The target is an AMED_5909 family protein from Pseudonocardiaceae: MDERRPAAVWQDVQACQTLMQVHEALARLRPPKGADAARWVTYRRRSAAAYEQIADIDRGHHHEALYWAQRERTQANEIARHGVPKPGGSGAGQS

The starting antibody Fv, numbered sequentially along each chain: VH: EVQLVESGGGLVKPGGSLKLSCAASGFTFKSNIMSWVRQSPEKRLEWVAEVTTAGGRTYYPDTLTGRFTISRDNAKNTLYLEMTSLRSEDTAMYYCASLQIPIDYWGQGTLVTVSA VL: DIVMTQSPSSLAVSVGEKVTMSCRSSQSLYSIYLGKNFLAWFQQKPGQSPKMLIYWASDRESGVPDRFTGSGSGTDFTLTISSVQAEDLAVYYCKQFSSFITFGGGTKLEIK

Predicted complex (target, then binder):
């Protein structure tokens, strides 16, 4: 772990002005490997809201931001219905 | 089978109003961002309105803001476009669409003619 | 607004000839986070609705013949038809969806 990693808070995401900044802020807030379904669902749903918000601010990436919002919502719904996909999607099988 | 069926087009005088409808079937309507795209007699394509899945956010080109209102009724799988203060340059085929990549759903269009 | 400029505005070729048309955007359409370009090509045959041929700049939609090839990245994109067929008579549009959707002015393909 990089001990210089800033204390990542959701308030940092709310202050973003560009899609790039949202991507970077969300990367810092990503749950650790092995986090439970509830934590992943919360992360994905809050991320979708952040992408939806930035679509209004970063008008030059409006539709790209909405694409990311939908992608996060889809992943959250999948996790809510079926649980966290096993990391062994790479270790247990192949598509 | 995906279907988008527009209705409500017709002939209207400048300054008039029309409300277009689009009946959707064959896909999960409430999960798709929906749009209206128009095509002029010169075949130019122009996006004119978009509404998010829950209907809470709507978007328009700056040139059309205030004259067009998009809305949706997810219970009825129906998209709407209310047009006011119509001008001759609004004459076009109006398409109901869902176009967030890789989605490519188009209706057949409904013709709006604005003429004195 | 991202301005999409297509050229040529029209062209006429014989069946079997190769056709190349271009689309240029006023802003890069490339997403480093996806590794993809937010650009699609559409075909509109007379009397029909537009139909997507190519998305992500180079991915063919299902059922599109392999004679249609999309290429390019960033701001410069090309649609190539390697051997034109009579049924390819259409207007071809590029569309960006990085920002609010805008279309190019179209390239009308005529068959001699």
């Amino acid at each position: 772990m990089d001990e210089r990693r800033p204390a990542a808070v959701w308030q940092d995401v709310q202050a973003c002005q560009t899609l790039m900044q949202v991507h970077e802020a969300l990367a810092r807030l990503r749950p650790p490997k092995g986090a439970d379904a509830a934590r992943w669902v919360t992360y994905r749903r809050r991320s979708a809201a952040a992408y939806e918000q930035i679509a209004d601010i970063d008008r030059g990436h409006h539709h790209e931001a909405l694409y990311w919002a939908q992608r996060e919502r889809t992943q959250a719904n999948e996790i809510a219905r079926h649980g966290v996909p096993k990391p062994g999607g790479s270790g247990a099988g192949q598509s | 089978e995906v279907q988008l069926v527009e209705s409500g087009g017709g002939l209207v005088k400048p300054g008039g109003s029309l409300k277009l409808s689009c009946a959707a079937s064959g896909f999960t309507f409430k999960s798709n961002i929906m749009s209206w795209v128009r095509q002029s007699p010169e075949k130019r394509l122009e996006w004119v309105a978009e509404v998010t899945t829950a209907g809470g956010r709507t978007y328009y080109p700056d040139t059309l803001t205030g004259r067009f209102t998009i809305s949706r009724d997810n219970a009825k799988n129906t998209l709407y476009l209310e047009m006011t203060s119509l001008r001759s340059e609004d004459t076009a085929m109006y398409y109901c669409a869902s176009l967030q990549i890789p989605i490519d759903y188009w209706g057949q269009g409904t013709l709006v003619t604005v003429s004195a | 607004d991202i301005v999409m400029t297509q050229s040529p505005s029209s062209l006429a070729v014989s069946v079997g000839e190769k056709v190349t048309m271009s689309c240029r955007s006023s802003q890069s359409l490339y997403s480093i986070y996806l590794g993809k370009n937010f650009l699609a090509w559409f075909q509109q045959k007379p009397g029909q609705s537009p139909k997507m041929l190519i998305y992500w700049a180079s991915d063919r939609e299902s059922g599109v013949p392999d004679r249609f090839t999309g290429s390019g990245s960033g701001t410069d994109f090309t649609l190539t038809i390697s051997s034109v067929q009579a049924e390819d008579l259409a207007v071809y549009y590029c569309k960006q969806f990085s920002s609010f959707i805008t279309f190019g002015g179209g390239t009308k393909l005529e068959i001699k």

All structures and binding outcomes here come from a structure prediction model, and none has been measured in an assay.

The first design is light-chain S98Y/S99T, in CDR-L3. S98 pairs its backbone with target H62, H63 and E64, while S99 hydrogen-bonds to the target R59 backbone and rests on G60. Should these mutations be adopted, the target is predicted to be held far more weakly. T99 keeps the serine's contacts; Y98 lies against target H61 and E64 and hydrogen-bonds to E64, but retains backbone pairing only with H63. Accommodating the ring may distort the loop.

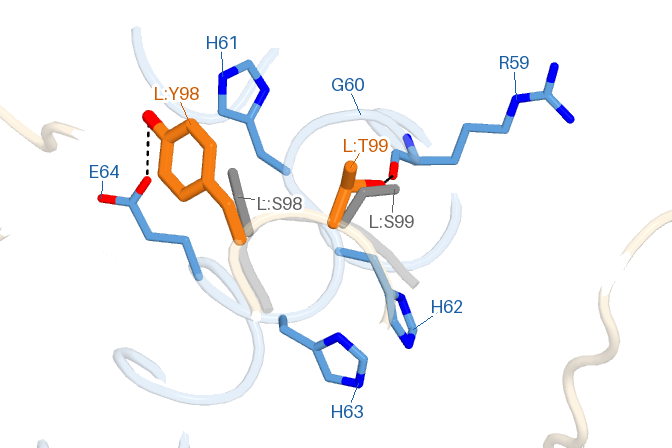
Light-chain S98Y/S99T beside target R59 through E64, with old side chains gray, new ones orange and target residues blue. Only one of the repeated predictions is pictured each time, with dashes for its possible hydrogen bonds; a bond that most other predictions lack is treated as absent in the text.

Light-chain S98N/S99D replaces the same serines along target R59 to E64. Put simply, the pair makes the modelled binder stick much less tightly. D99 gains bonds to target H63, but the pair's links to R59 and H62 disappear, suggesting that this close backbone fit is easily upset.

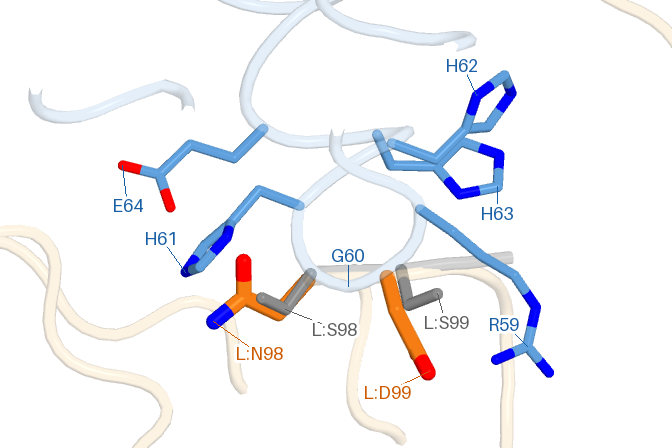
Light-chain S98N/S99D beside target R59 through E64.

Heavy-chain I33E with light-chain I101V changes isoleucines that touch target L66 and H63, respectively. The computed effect is a large drop in affinity. Both new side chains only graze the target, so lost nonpolar contact, with nothing to replace it, is a likely cause.

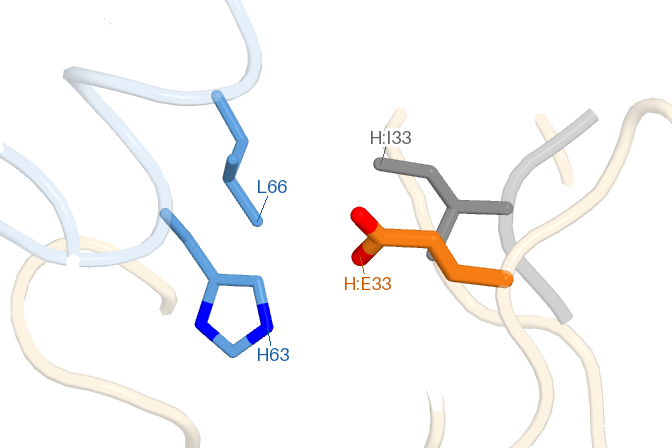
Heavy-chain I33E near target H63 and L66.

Light-chain L34E/S98L alters a CDR-L1 leucine lying on target Y67 and W68, along with the backbone-pairing serine. According to the prediction, this variant binds about as well as the working design, which remains the starting sequence. E34 gives up W68 but hydrogen-bonds to Y67 and forms a salt bridge with target R71. L98 preserves the backbone pairing and leans on target H61 and E64. Gains and losses may cancel.

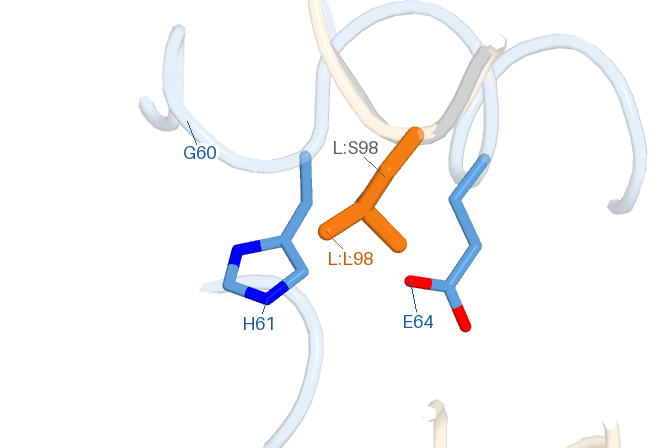
Light-chain S98L near target G60, H61 and E64.

Heavy-chain G55D/Q100R changes a CDR-H2 glycine with no lasting target contact and a CDR-H3 glutamine bonded to the target L66 backbone. With these mutations, the target is expected to be held more tightly, and both enter the working design. R100 lies against target Q70, while heavy-chain Y59, heavy-chain I101 and light-chain L34 pick up target R59, H63 and E64, respectively. D55 sits near the like-charged target E52, which hardly explains a gain. Better packing may be responsible, though neither mutation is tested alone.

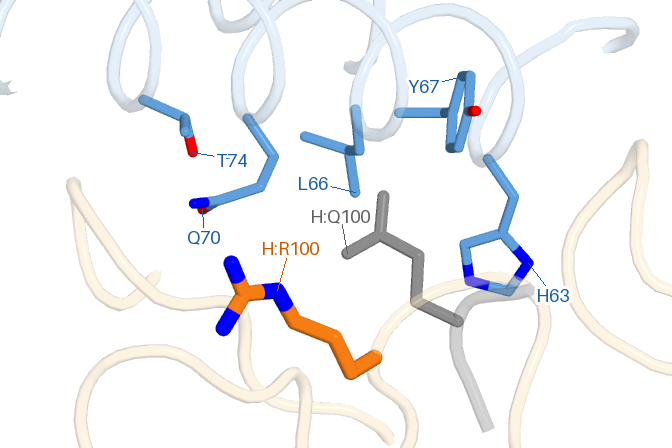
Heavy-chain Q100R near target L66, Y67, Q70 and T74.

Heavy-chain I33D/E50K replaces the isoleucine on target L66 and the glutamate that hydrogen-bonds to target H62 and H63. In short, the binder is predicted to stick far less tightly. K50 still bonds to both histidines, but D33 scarcely reaches L66. A carboxylate is a poor partner for leucine, and the histidines may prefer an acidic neighbor at heavy-chain 50.

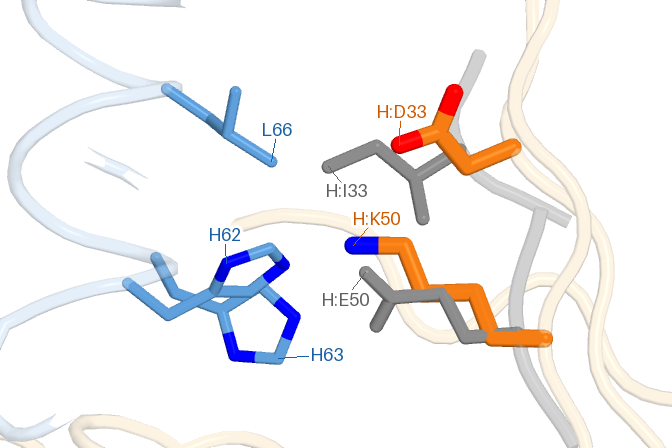
Heavy-chain I33D/E50K near target H62, H63 and L66.

Heavy-chain I101F comes with light-chain S98L. The isoleucine touches target H63 and Y67, and the serine now bonds to the backbone of target G60, H62 and H63. Together they leave computed affinity about unchanged, and neither is kept. F101 extends to target L66 and Q70, while L98 pairs with H63 and E64. The site apparently has room for a ring without clearly rewarding it.

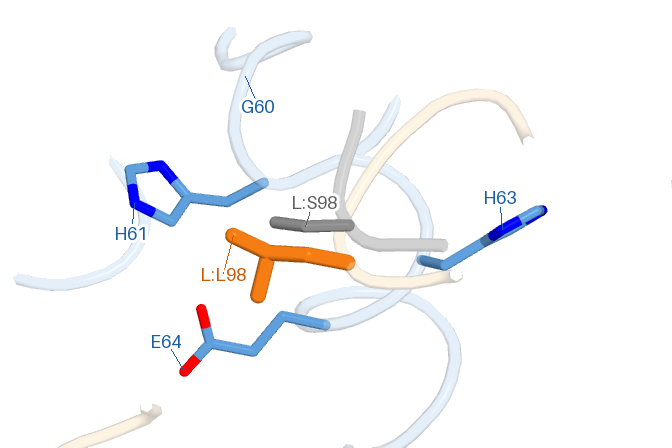
Light-chain S98L near target G60, H61, H63 and E64.

Heavy-chain R57F with light-chain F97N replaces an arginine salt-bridged to target D56 and a phenylalanine whose backbone bonds to target H63. The prediction has this variant binding far worse than the working design. N97 still engages H63, but F57 finds no stable partner, and heavy-chain I101 comes away from target H63 and Y67. Both the missing salt bridge and the looser packing could contribute.

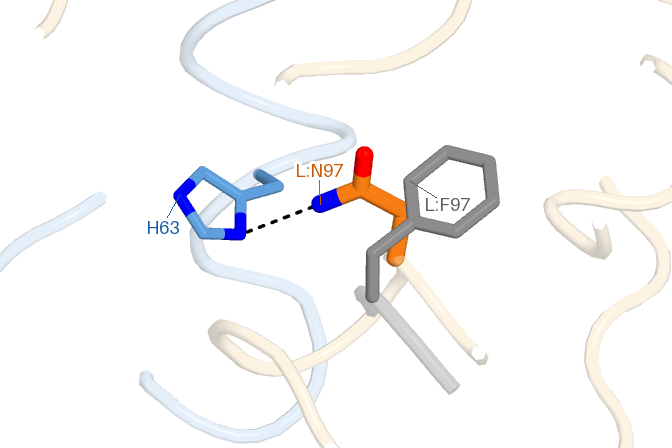
Light-chain F97N beside target H63.

Heavy-chain E50R with light-chain S31N changes the glutamate at target H62 and H63 and a serine hydrogen-bonded to target E64. Should they be adopted, the expected hold on the target is much weaker. The complex cannot be placed reliably, so there are no new contacts to read. A long cation may suit the histidines poorly, consistent with the design containing E50K.

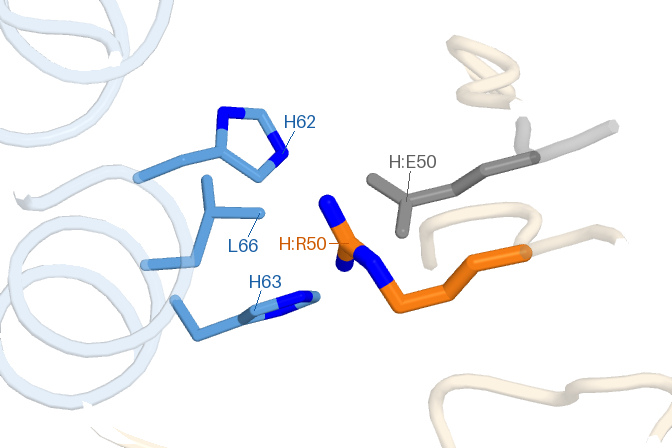
Heavy-chain E50R with target H62, H63 and L66.

Heavy-chain I101T with light-chain F38R swaps the isoleucine on target H63 and Y67 and the ring against target E64. Put plainly, the modelled binder sticks far less tightly. Again the binding geometry is uncertain, and it is only an inference that these positions need hydrophobic side chains.

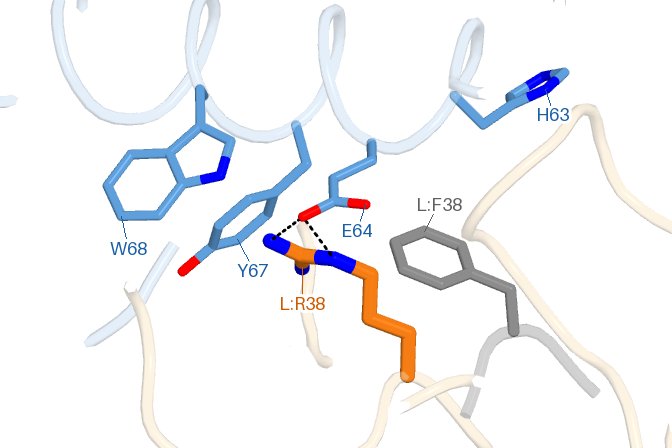
Light-chain F38R with target H63, E64, Y67 and W68.

Heavy-chain I33R/R57N alters the partners of target L66 and D56. The result is a steep fall in predicted affinity. R33 still lies on L66, but N57 merely brushes D56, and heavy-chain Y59 leaves target R59. As with R57F, losing the salt bridge is a plausible cause, although the new charge at heavy-chain 33 may also cost something.

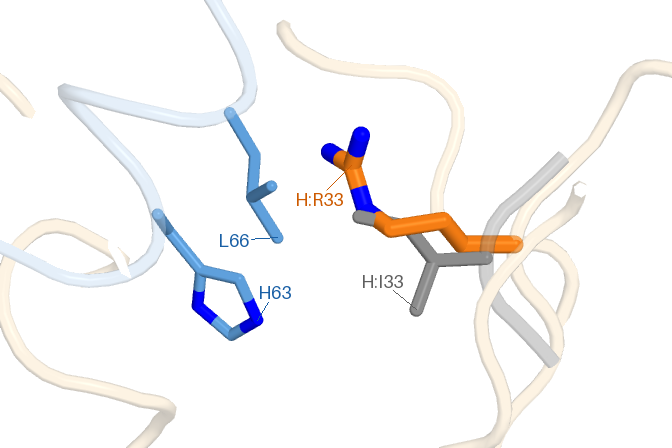
Heavy-chain I33R near target H63 and L66.

Heavy-chain R100Y with light-chain S99A replaces the arginine on target Q70 and the serine at target R59 and G60. By the prediction, this variant binds much like the working design, which stays as it is. Y100 keeps Q70 and hydrogen-bonds to target T74. A99 loses the R59 bond but stays on G60 and bonds through its backbone to target H63. These look like roughly even trades.

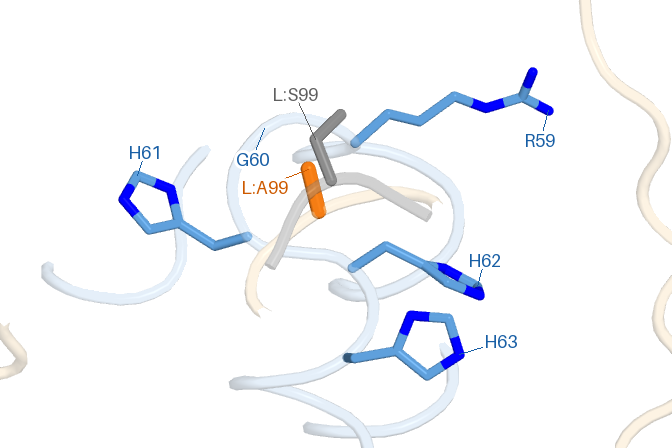
Light-chain S99A beside target R59 through H63.

Light-chain Y33I/F38I exchanges two CDR-L1 rings, the first on target M20 and H23, the second on target E64. With this pair, the target is predicted to be held far more weakly. Yet I33 adds target L19 and W68, and I38 still meets E64, so their contacts do not explain the loss. Backbone bonds to target H63 rearrange in CDR-L3, hinting that the rings support the neighboring loop.

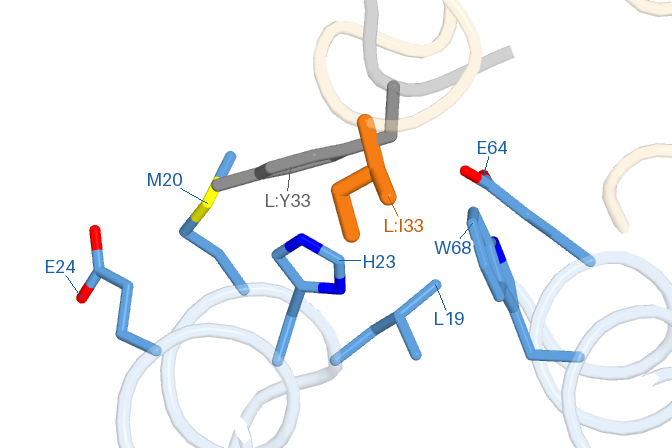
Light-chain Y33I near target L19, M20, H23 and W68.

Light-chain L34F/F38L changes the leucine on target E64, Y67 and W68 and, again, the ring on E64. Simply put, the binder is expected to stick much less tightly. Both positions keep their partners, leaving no obvious cause. Every design that replaces light-chain F38 fares badly, so its shape may matter, but it never changes alone.

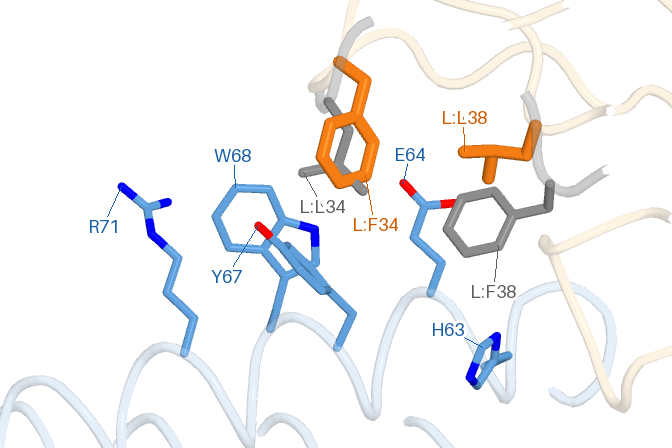
Light-chain L34F/F38L near target E64, Y67 and W68.

Light-chain S98L/I101D changes the serine bonded to the backbone of target G60, H62 and H63 and the isoleucine against H63. What this does is raise predicted affinity, and both mutations join the working design. L98 pairs with the H63 and E64 backbone and rests on E64, while D101 hydrogen-bonds to H63. Earlier designs containing S98L were neutral, so the carboxylate meeting the histidine is an attractive explanation, though its effect is not isolated.

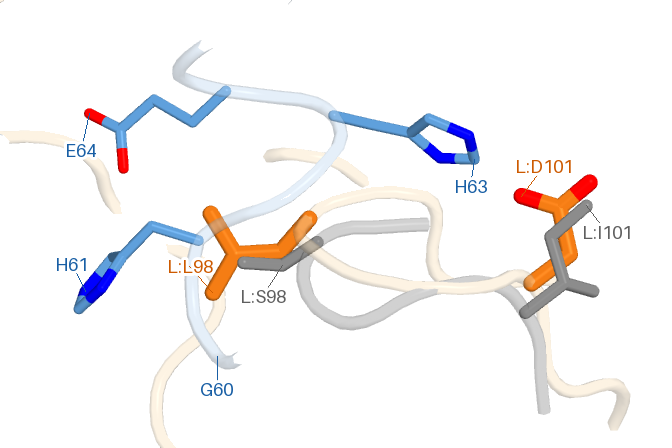
Light-chain S98L/I101D near target G60, H61, H63 and E64.

Heavy-chain T53V with light-chain E61A replaces a threonine that only skims target E52 and a glutamate with no persistent target contact. According to the prediction, this variant binds far worse than the working design. Neither new residue settles on the target, and heavy-chain D55 no longer sits near target E52. The contacts do not account for this result; an indirect change in loop shape is possible.

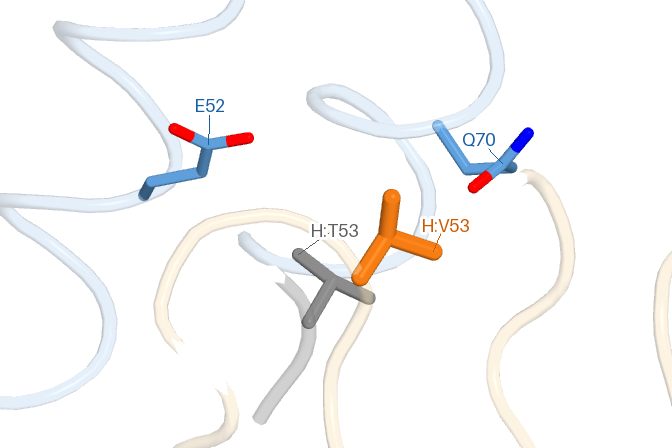
Heavy-chain T53V with target E52 and Q70.

The best design overall carries heavy-chain G55D/Q100R and light-chain S98L/I101D, and is predicted to bind far better than the start, with a confidently modelled interface: VH: EVQLVESGGGLVKPGGSLKLSCAASGFTFKSNIMSWVRQSPEKRLEWVAEVTTADGRTYYPDTLTGRFTISRDNAKNTLYLEMTSLRSEDTAMYYCASLRIPIDYWGQGTLVTVSA VL: DIVMTQSPSSLAVSVGEKVTMSCRSSQSLYSIYLGKNFLAWFQQKPGQSPKMLIYWASDRESGVPDRFTGSGSGTDFTLTISSVQAEDLAVYYCKQFLSFDTFGGGTKLEIK

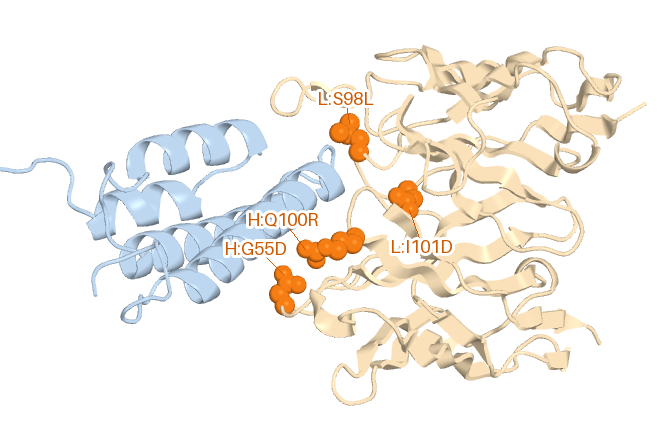
The whole final complex, with the target pale blue, the binder pale orange and side chains that differ from the start as orange spheres.

The predictions favor a binder that grips the target from R59 to E64, centered on H63. Acidic side chains at heavy-chain 50 and light-chain 101 hydrogen-bond to that histidine, while the CDR-L3 backbone runs alongside, accepting serine or leucine at light-chain 98 and a small residue at 99. Heavy-chain R57 and Y59 supply a salt bridge and a hydrogen bond to target D56.

Around this polar center, the favored side chains are hydrophobic: heavy-chain I33 on target L66, isoleucine or phenylalanine at heavy-chain 101 on target Y67, light-chain L34 on target Y67 and W68, and rings at light-chain 33 and 38. Arginine or tyrosine at heavy-chain 100 reaches target Q70 and T74.

The predictions disfavor charge at heavy-chain 33, a cation at heavy-chain 50, and loss of heavy-chain R57 or the CDR-L1 rings, and even mutations at the edge of the interface can be costly. Because all the mutations come in pairs, each preference at a single position remains an inference.